How can a binder cover exposed aromatic rings while also satisfying the charged side chains and backbone groups that lie among them? That is the problem posed by this site, formed mostly of strands, on a PH domain-containing protein from Clostridia. The structures and binding effects described here may be plausible, but all are computed rather than measured.

Target sequence: MKIWARVRKNNKTTEQDVVEIPQKDASEVEDWHEALCELCSKLNLSRPVILDKHVNELLRFSHTVFRPDDFMEQVTFDRLEVELF

Starting design, a 94-residue helical minibinder: SAAALAILLDLLERLSGLVAQDIEDPEGERRVMGEINEELNAALARLKALGLSKAEQEEEMEPLFAARQEAFYAVRRKVRRAKRRRGEPSDDDQ

Each round makes one swap in the best design so far. Residues of the target are marked as such, and all others belong to the binder.

## Round 1

Q: What does E58->Y, in helix 3, do to the starting design?

A: Computed binding goes up sharply. Glutamate lay against target Q16 alone, whereas tyrosine also reaches target W4 and V18, and its ring probably suits this largely nonpolar patch. Elsewhere, E62 settles against target W4 and R6, and Q69 gains a hydrogen bond to the backbone of target F61. The swap is kept.

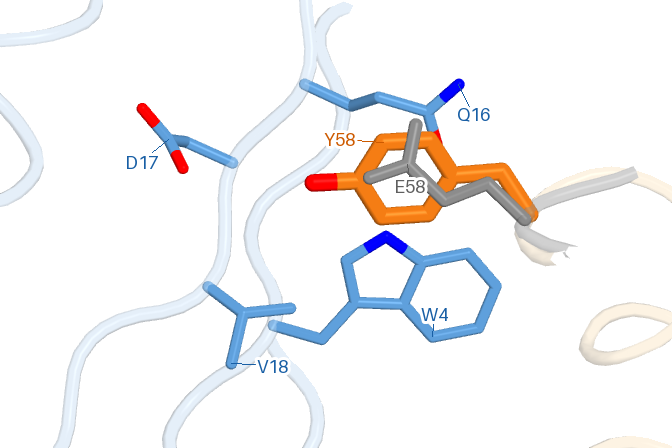
E58->Y is shown with the old side chain in gray, the new one in orange, and target W4, Q16, D17 and V18 in blue. These views use one predicted model apiece and draw its polar contacts as dashes; the text counts only contacts that most of the models share.

## Round 2

Q: Further along helix 3, F72->M exchanges a ring for a flexible chain. What follows?

A: The modelled interaction gets stronger, and M72 is carried forward. Both side chains touch target F61, and Q69 loses its hydrogen bond to that residue's backbone. Methionine may fit the ring more comfortably, but the contacts alone do not explain the gain.

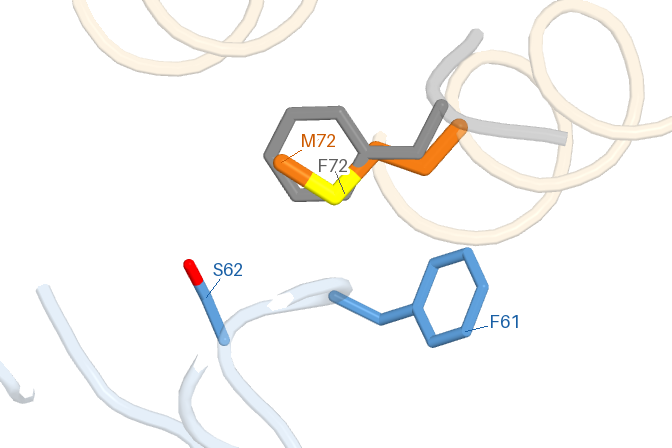
F72->M is shown beside target F61 and S62.

## Round 3

Q: How does the design respond to M61->R in helix 3?

A: The predicted effect is strongly negative, so M61 stays. Arginine still meets target W4, as methionine did, but Y58 loses contact with that ring and E62 no longer rests against target R6. A charge at this nonpolar spot seems to unsettle its neighbours.

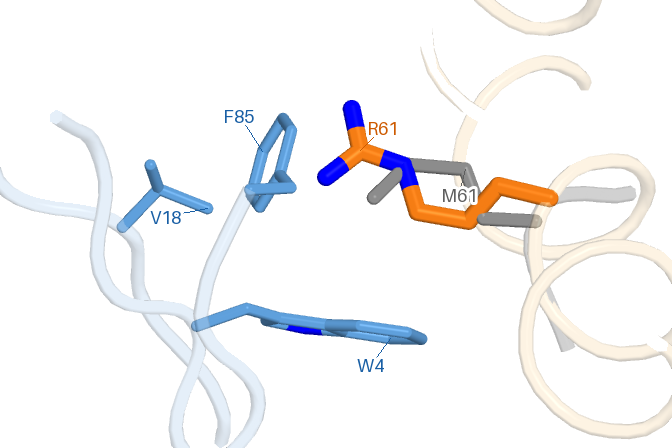
M61->R appears with target W4, V18 and F85.

## Round 4

Q: M72->I puts a branched side chain in helix 3. What is the effect?

A: This swap is predicted to impair binding, and M72 is retained. Isoleucine also touches target F61, and Q69 regains its backbone hydrogen bond there. However, M33 parts from target F61, and R68 loses its hydrogen bond to the backbone of target S62. Branching close to the helix may shift how the binder sits.

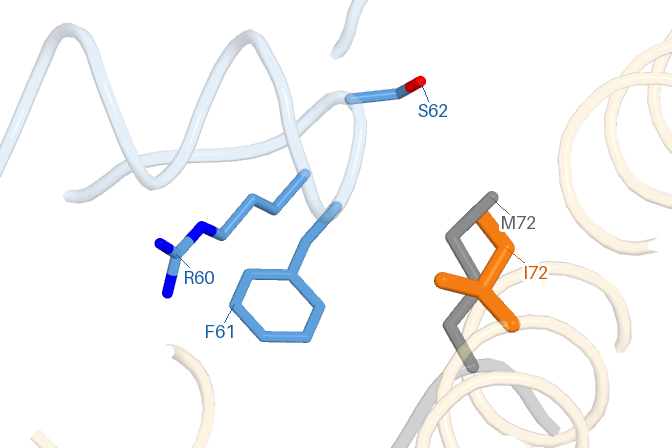
M72->I is drawn with target R60, F61 and S62.

## Round 5

Q: What happens when R76->A trims a long side chain in helix 3?

A: The design is more likely to bind, by the model, and A76 is adopted. Arginine touched target F61 but held its positive charge near target R60. Alanine keeps the ring contact, and E29 recovers the salt bridge to target R60 that it had at the start. Relief of charge repulsion is the likely reason.

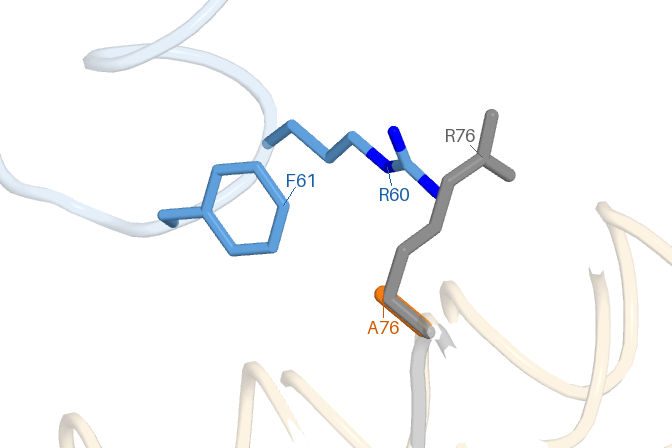
R76->A is shown next to target R60 and F61.

## Round 6

Q: Q69->R adds a positive charge to helix 3. How does it fare?

A: Computed binding stays about level, so Q69 remains. Glutamine's hydrogen bond to target H63 gives way to simple contact with that residue and a salt bridge to target E83. The new charge also lies near target R6, which may cancel the benefit.

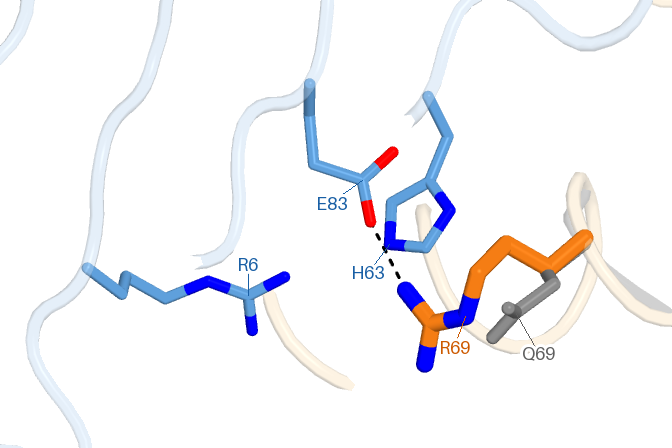
Q69->R appears among target R6, H63 and E83.

## Round 7

Q: What about a nonpolar residue at the same place, Q69->I?

A: The predicted effect is neutral, and the swap is not kept. Isoleucine cannot hydrogen bond to target H63, but it leans against both that residue and target F61, apparently an even trade.

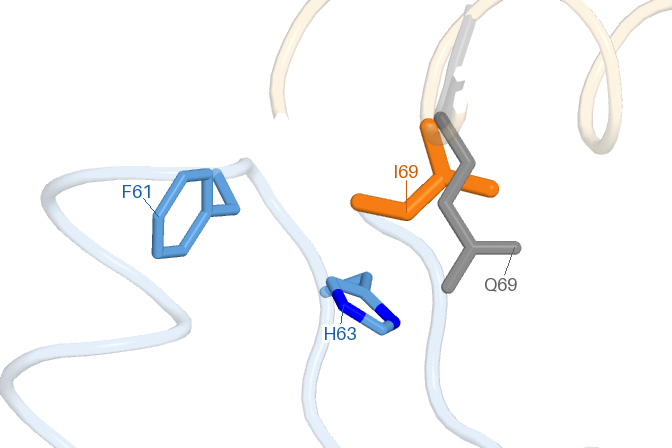
Q69->I is drawn beside target F61 and H63.

## Round 8

Q: What does Y58->P do in helix 3?

A: The modelled interaction gets weaker, and Y58 stays. Tyrosine spans target W4 and Q16 in the best design so far, while proline reaches only the tryptophan. Reduced coverage probably matters, and proline may also strain the helix.

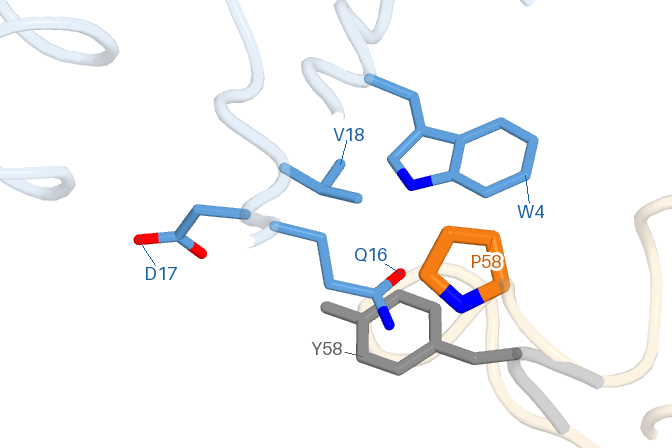
Y58->P is shown with target W4, Q16, D17 and V18.

## Round 9

Q: M72->Y returns an aromatic ring to this helix 3 position. What results?

A: Predicted binding hardly moves, leaving M72 in place. Tyrosine keeps the contact with target F61, while Q69 gains a hydrogen bond to that residue's backbone and lies against target H63. N37 loses its hydrogen bond to target S62, and K48 is no longer near the like charge of target K2. These shifts may offset one another.

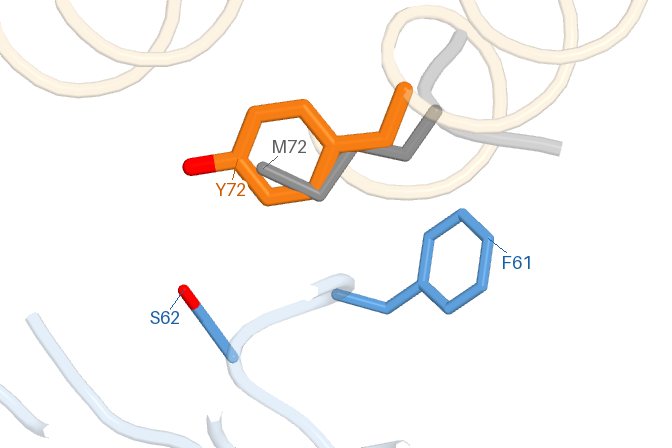
M72->Y appears next to target F61 and S62.

## Round 10

Q: In the loop at the binder's tail, what comes of D92->E?

A: The design is about as likely to bind as before, by the model, and D92 stays. Aspartate forms a salt bridge with target R60, which the longer glutamate only grazes. That bridge seems to contribute little, perhaps because the tail is mobile.

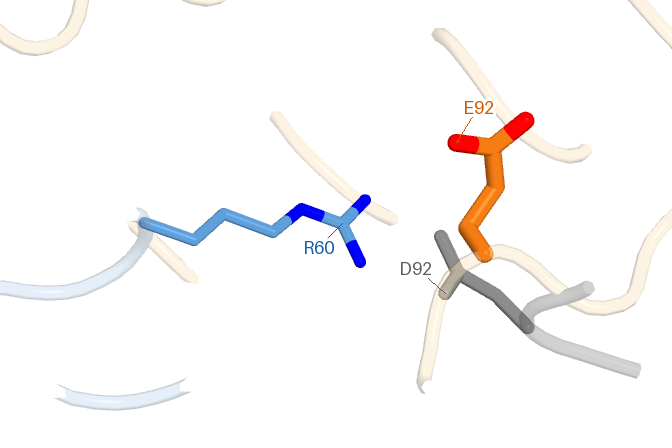
D92->E is drawn with target R60.

## Round 11

Q: Q69->T places a shorter polar side chain in helix 3. Does it matter?

A: The modelled interaction is essentially unchanged, so Q69 is retained. Threonine gives up the hydrogen bond to target H63 and merely brushes target E83, suggesting that the bond is dispensable.

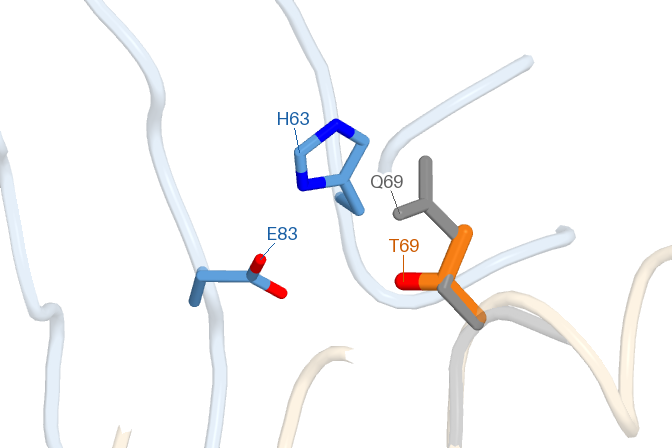
Q69->T is shown near target H63 and E83.

## Round 12

Q: How does R68->W, in the middle of helix 3, affect the design?

A: Computed binding goes down steeply, and the swap is dropped. Arginine hydrogen bonds to the backbone of target S62 and L84 and forms a salt bridge with target E83. With tryptophan, the binder cannot be placed reliably on the target. A bulky, uncharged ring presumably cannot reproduce that polar network.

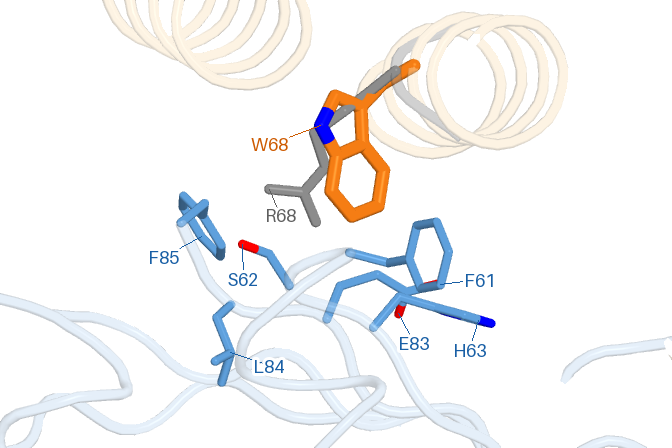
R68->W appears with target F61, S62, H63, E83, L84 and F85.

## Round 13

Q: Y58->N puts a small amide in helix 3. What is the outcome?

A: The predicted effect is negative, so Y58 remains. Asparagine touches target Q16 and adds a hydrogen bond to it, but lacks tyrosine's contact with target W4. Together with the proline result, this suggests that the position needs to cover both residues.

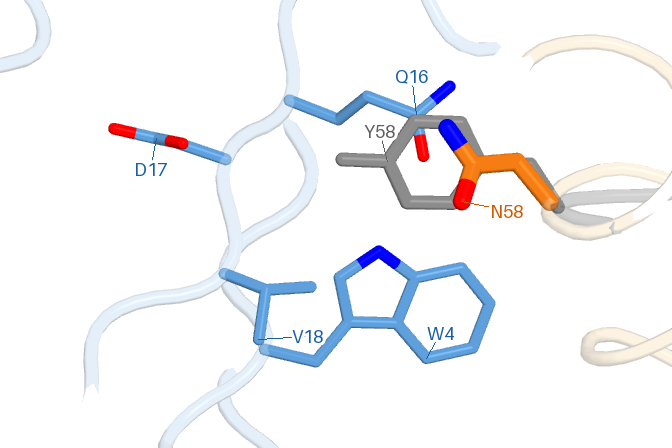
Y58->N is drawn beside target W4, Q16, D17 and V18.

## Round 14

Q: What does the compact, nonpolar R68->L do in helix 3?

A: The design is far less likely to bind, by the model, and R68 stays. Again no trustworthy arrangement of the complex emerges. Leucine cannot supply arginine's bonds to target S62, L84 and E83, so lost polar chemistry explains both swaps here better than excess bulk does.

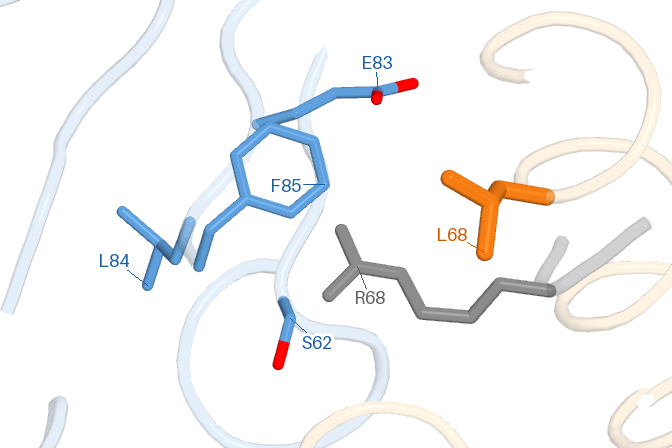
R68->L is shown with target S62, E83, L84 and F85.

## Round 15

Q: E62->Y replaces another helix 3 glutamate with tyrosine. What happens?

A: Computed binding holds roughly steady, and E62 is retained. Glutamate lies against target W4 and R6 and forms salt bridges with target R6 and R8. Tyrosine touches these same residues and hydrogen bonds to target R8, which may make up for the lost charge pairing.

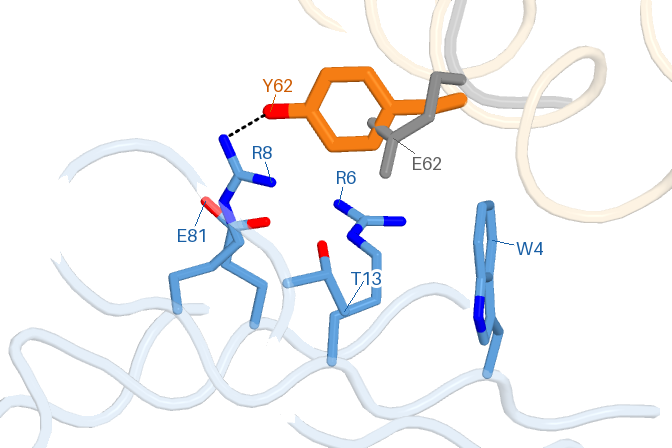
E62->Y appears with target W4, R6, R8, T13 and E81.

## Round 16

Q: What is the effect of Q21->E, in a binder loop?

A: It is predicted neither to improve nor to impair binding, and is not carried forward. Neither side chain makes lasting contact with the target, so the added charge probably has little to act on.

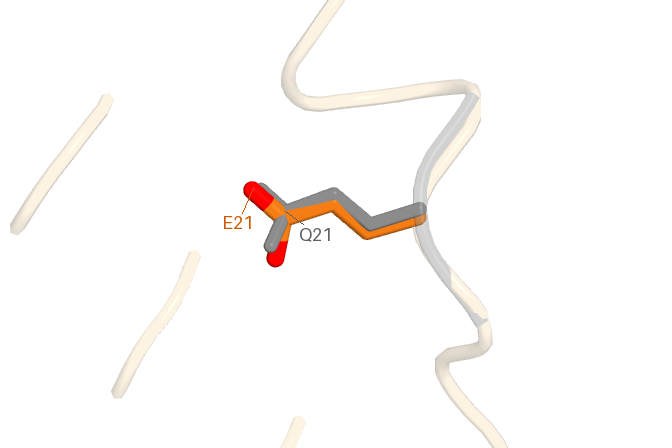
Q21->E is shown with no target residue close enough to draw.

## Round 17

Q: K48->Q removes a positive charge from helix 2. What follows?

A: The modelled interaction is about as strong as before, and K48 stays. Lysine sits near the like charge of target K2, while glutamine has no consistent partner. This repulsion seems minor, perhaps because flexible lysines can turn toward water.

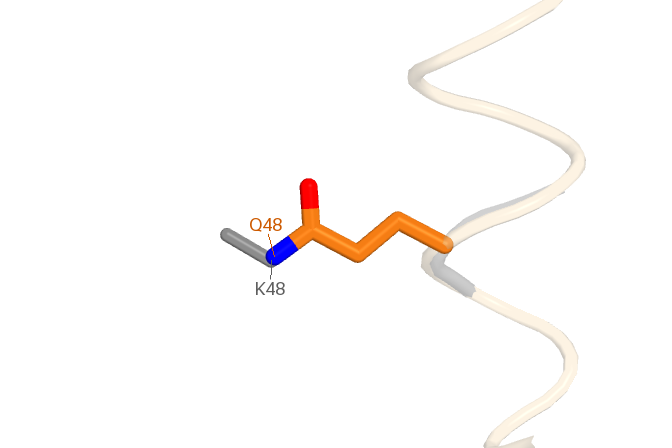
K48->Q is shown without target residues, as none is near enough to draw.

## The resulting design

The best design overall carries E58->Y/F72->M/R76->A and is predicted to bind far better than the start, with a confidently modelled interface.

Final sequence: SAAALAILLDLLERLSGLVAQDIEDPEGERRVMGEINEELNAALARLKALGLSKAEQYEEMEPLFAARQEAMYAVARKVRRAKRRRGEPSDDDQ

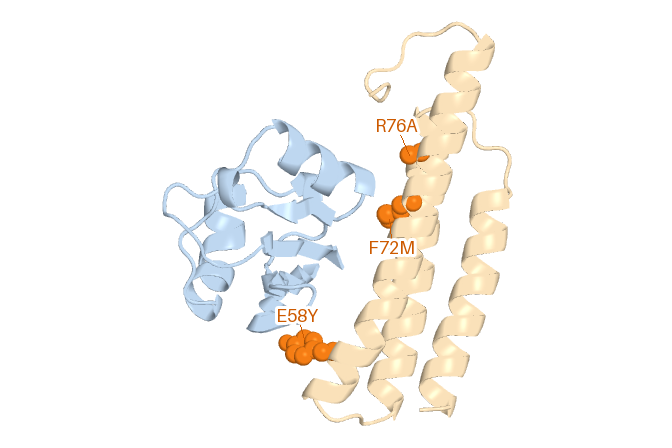
The whole final complex is shown with the target in pale blue, the binder in pale orange, and the side chains that differ from the start as orange spheres.

## What this target wants

The predictions favor an interface carried by helix 3, with arginine at position 68 to engage target E83 and the backbone of target S62 and L84. Around target W4, they favor a broad aromatic side chain at 58 and methionine over arginine at 61. F65 and L44 add nonpolar contact with target F85, though neither is varied.

Beside target F61, the predictions favor methionine at 72, with tyrosine about equal and phenylalanine and isoleucine behind. At 76 they prefer small, neutral alanine, with E29 pairing with target R60. Position 62 accepts glutamate or tyrosine, position 69 tolerates varied chemistry, and the swaps at 21, 48 and 92 make little difference.

By the model, the choices to avoid are a hydrophobic replacement for R68, a positive charge at 61, a small side chain at 58, and an arginine at 76 facing target R60.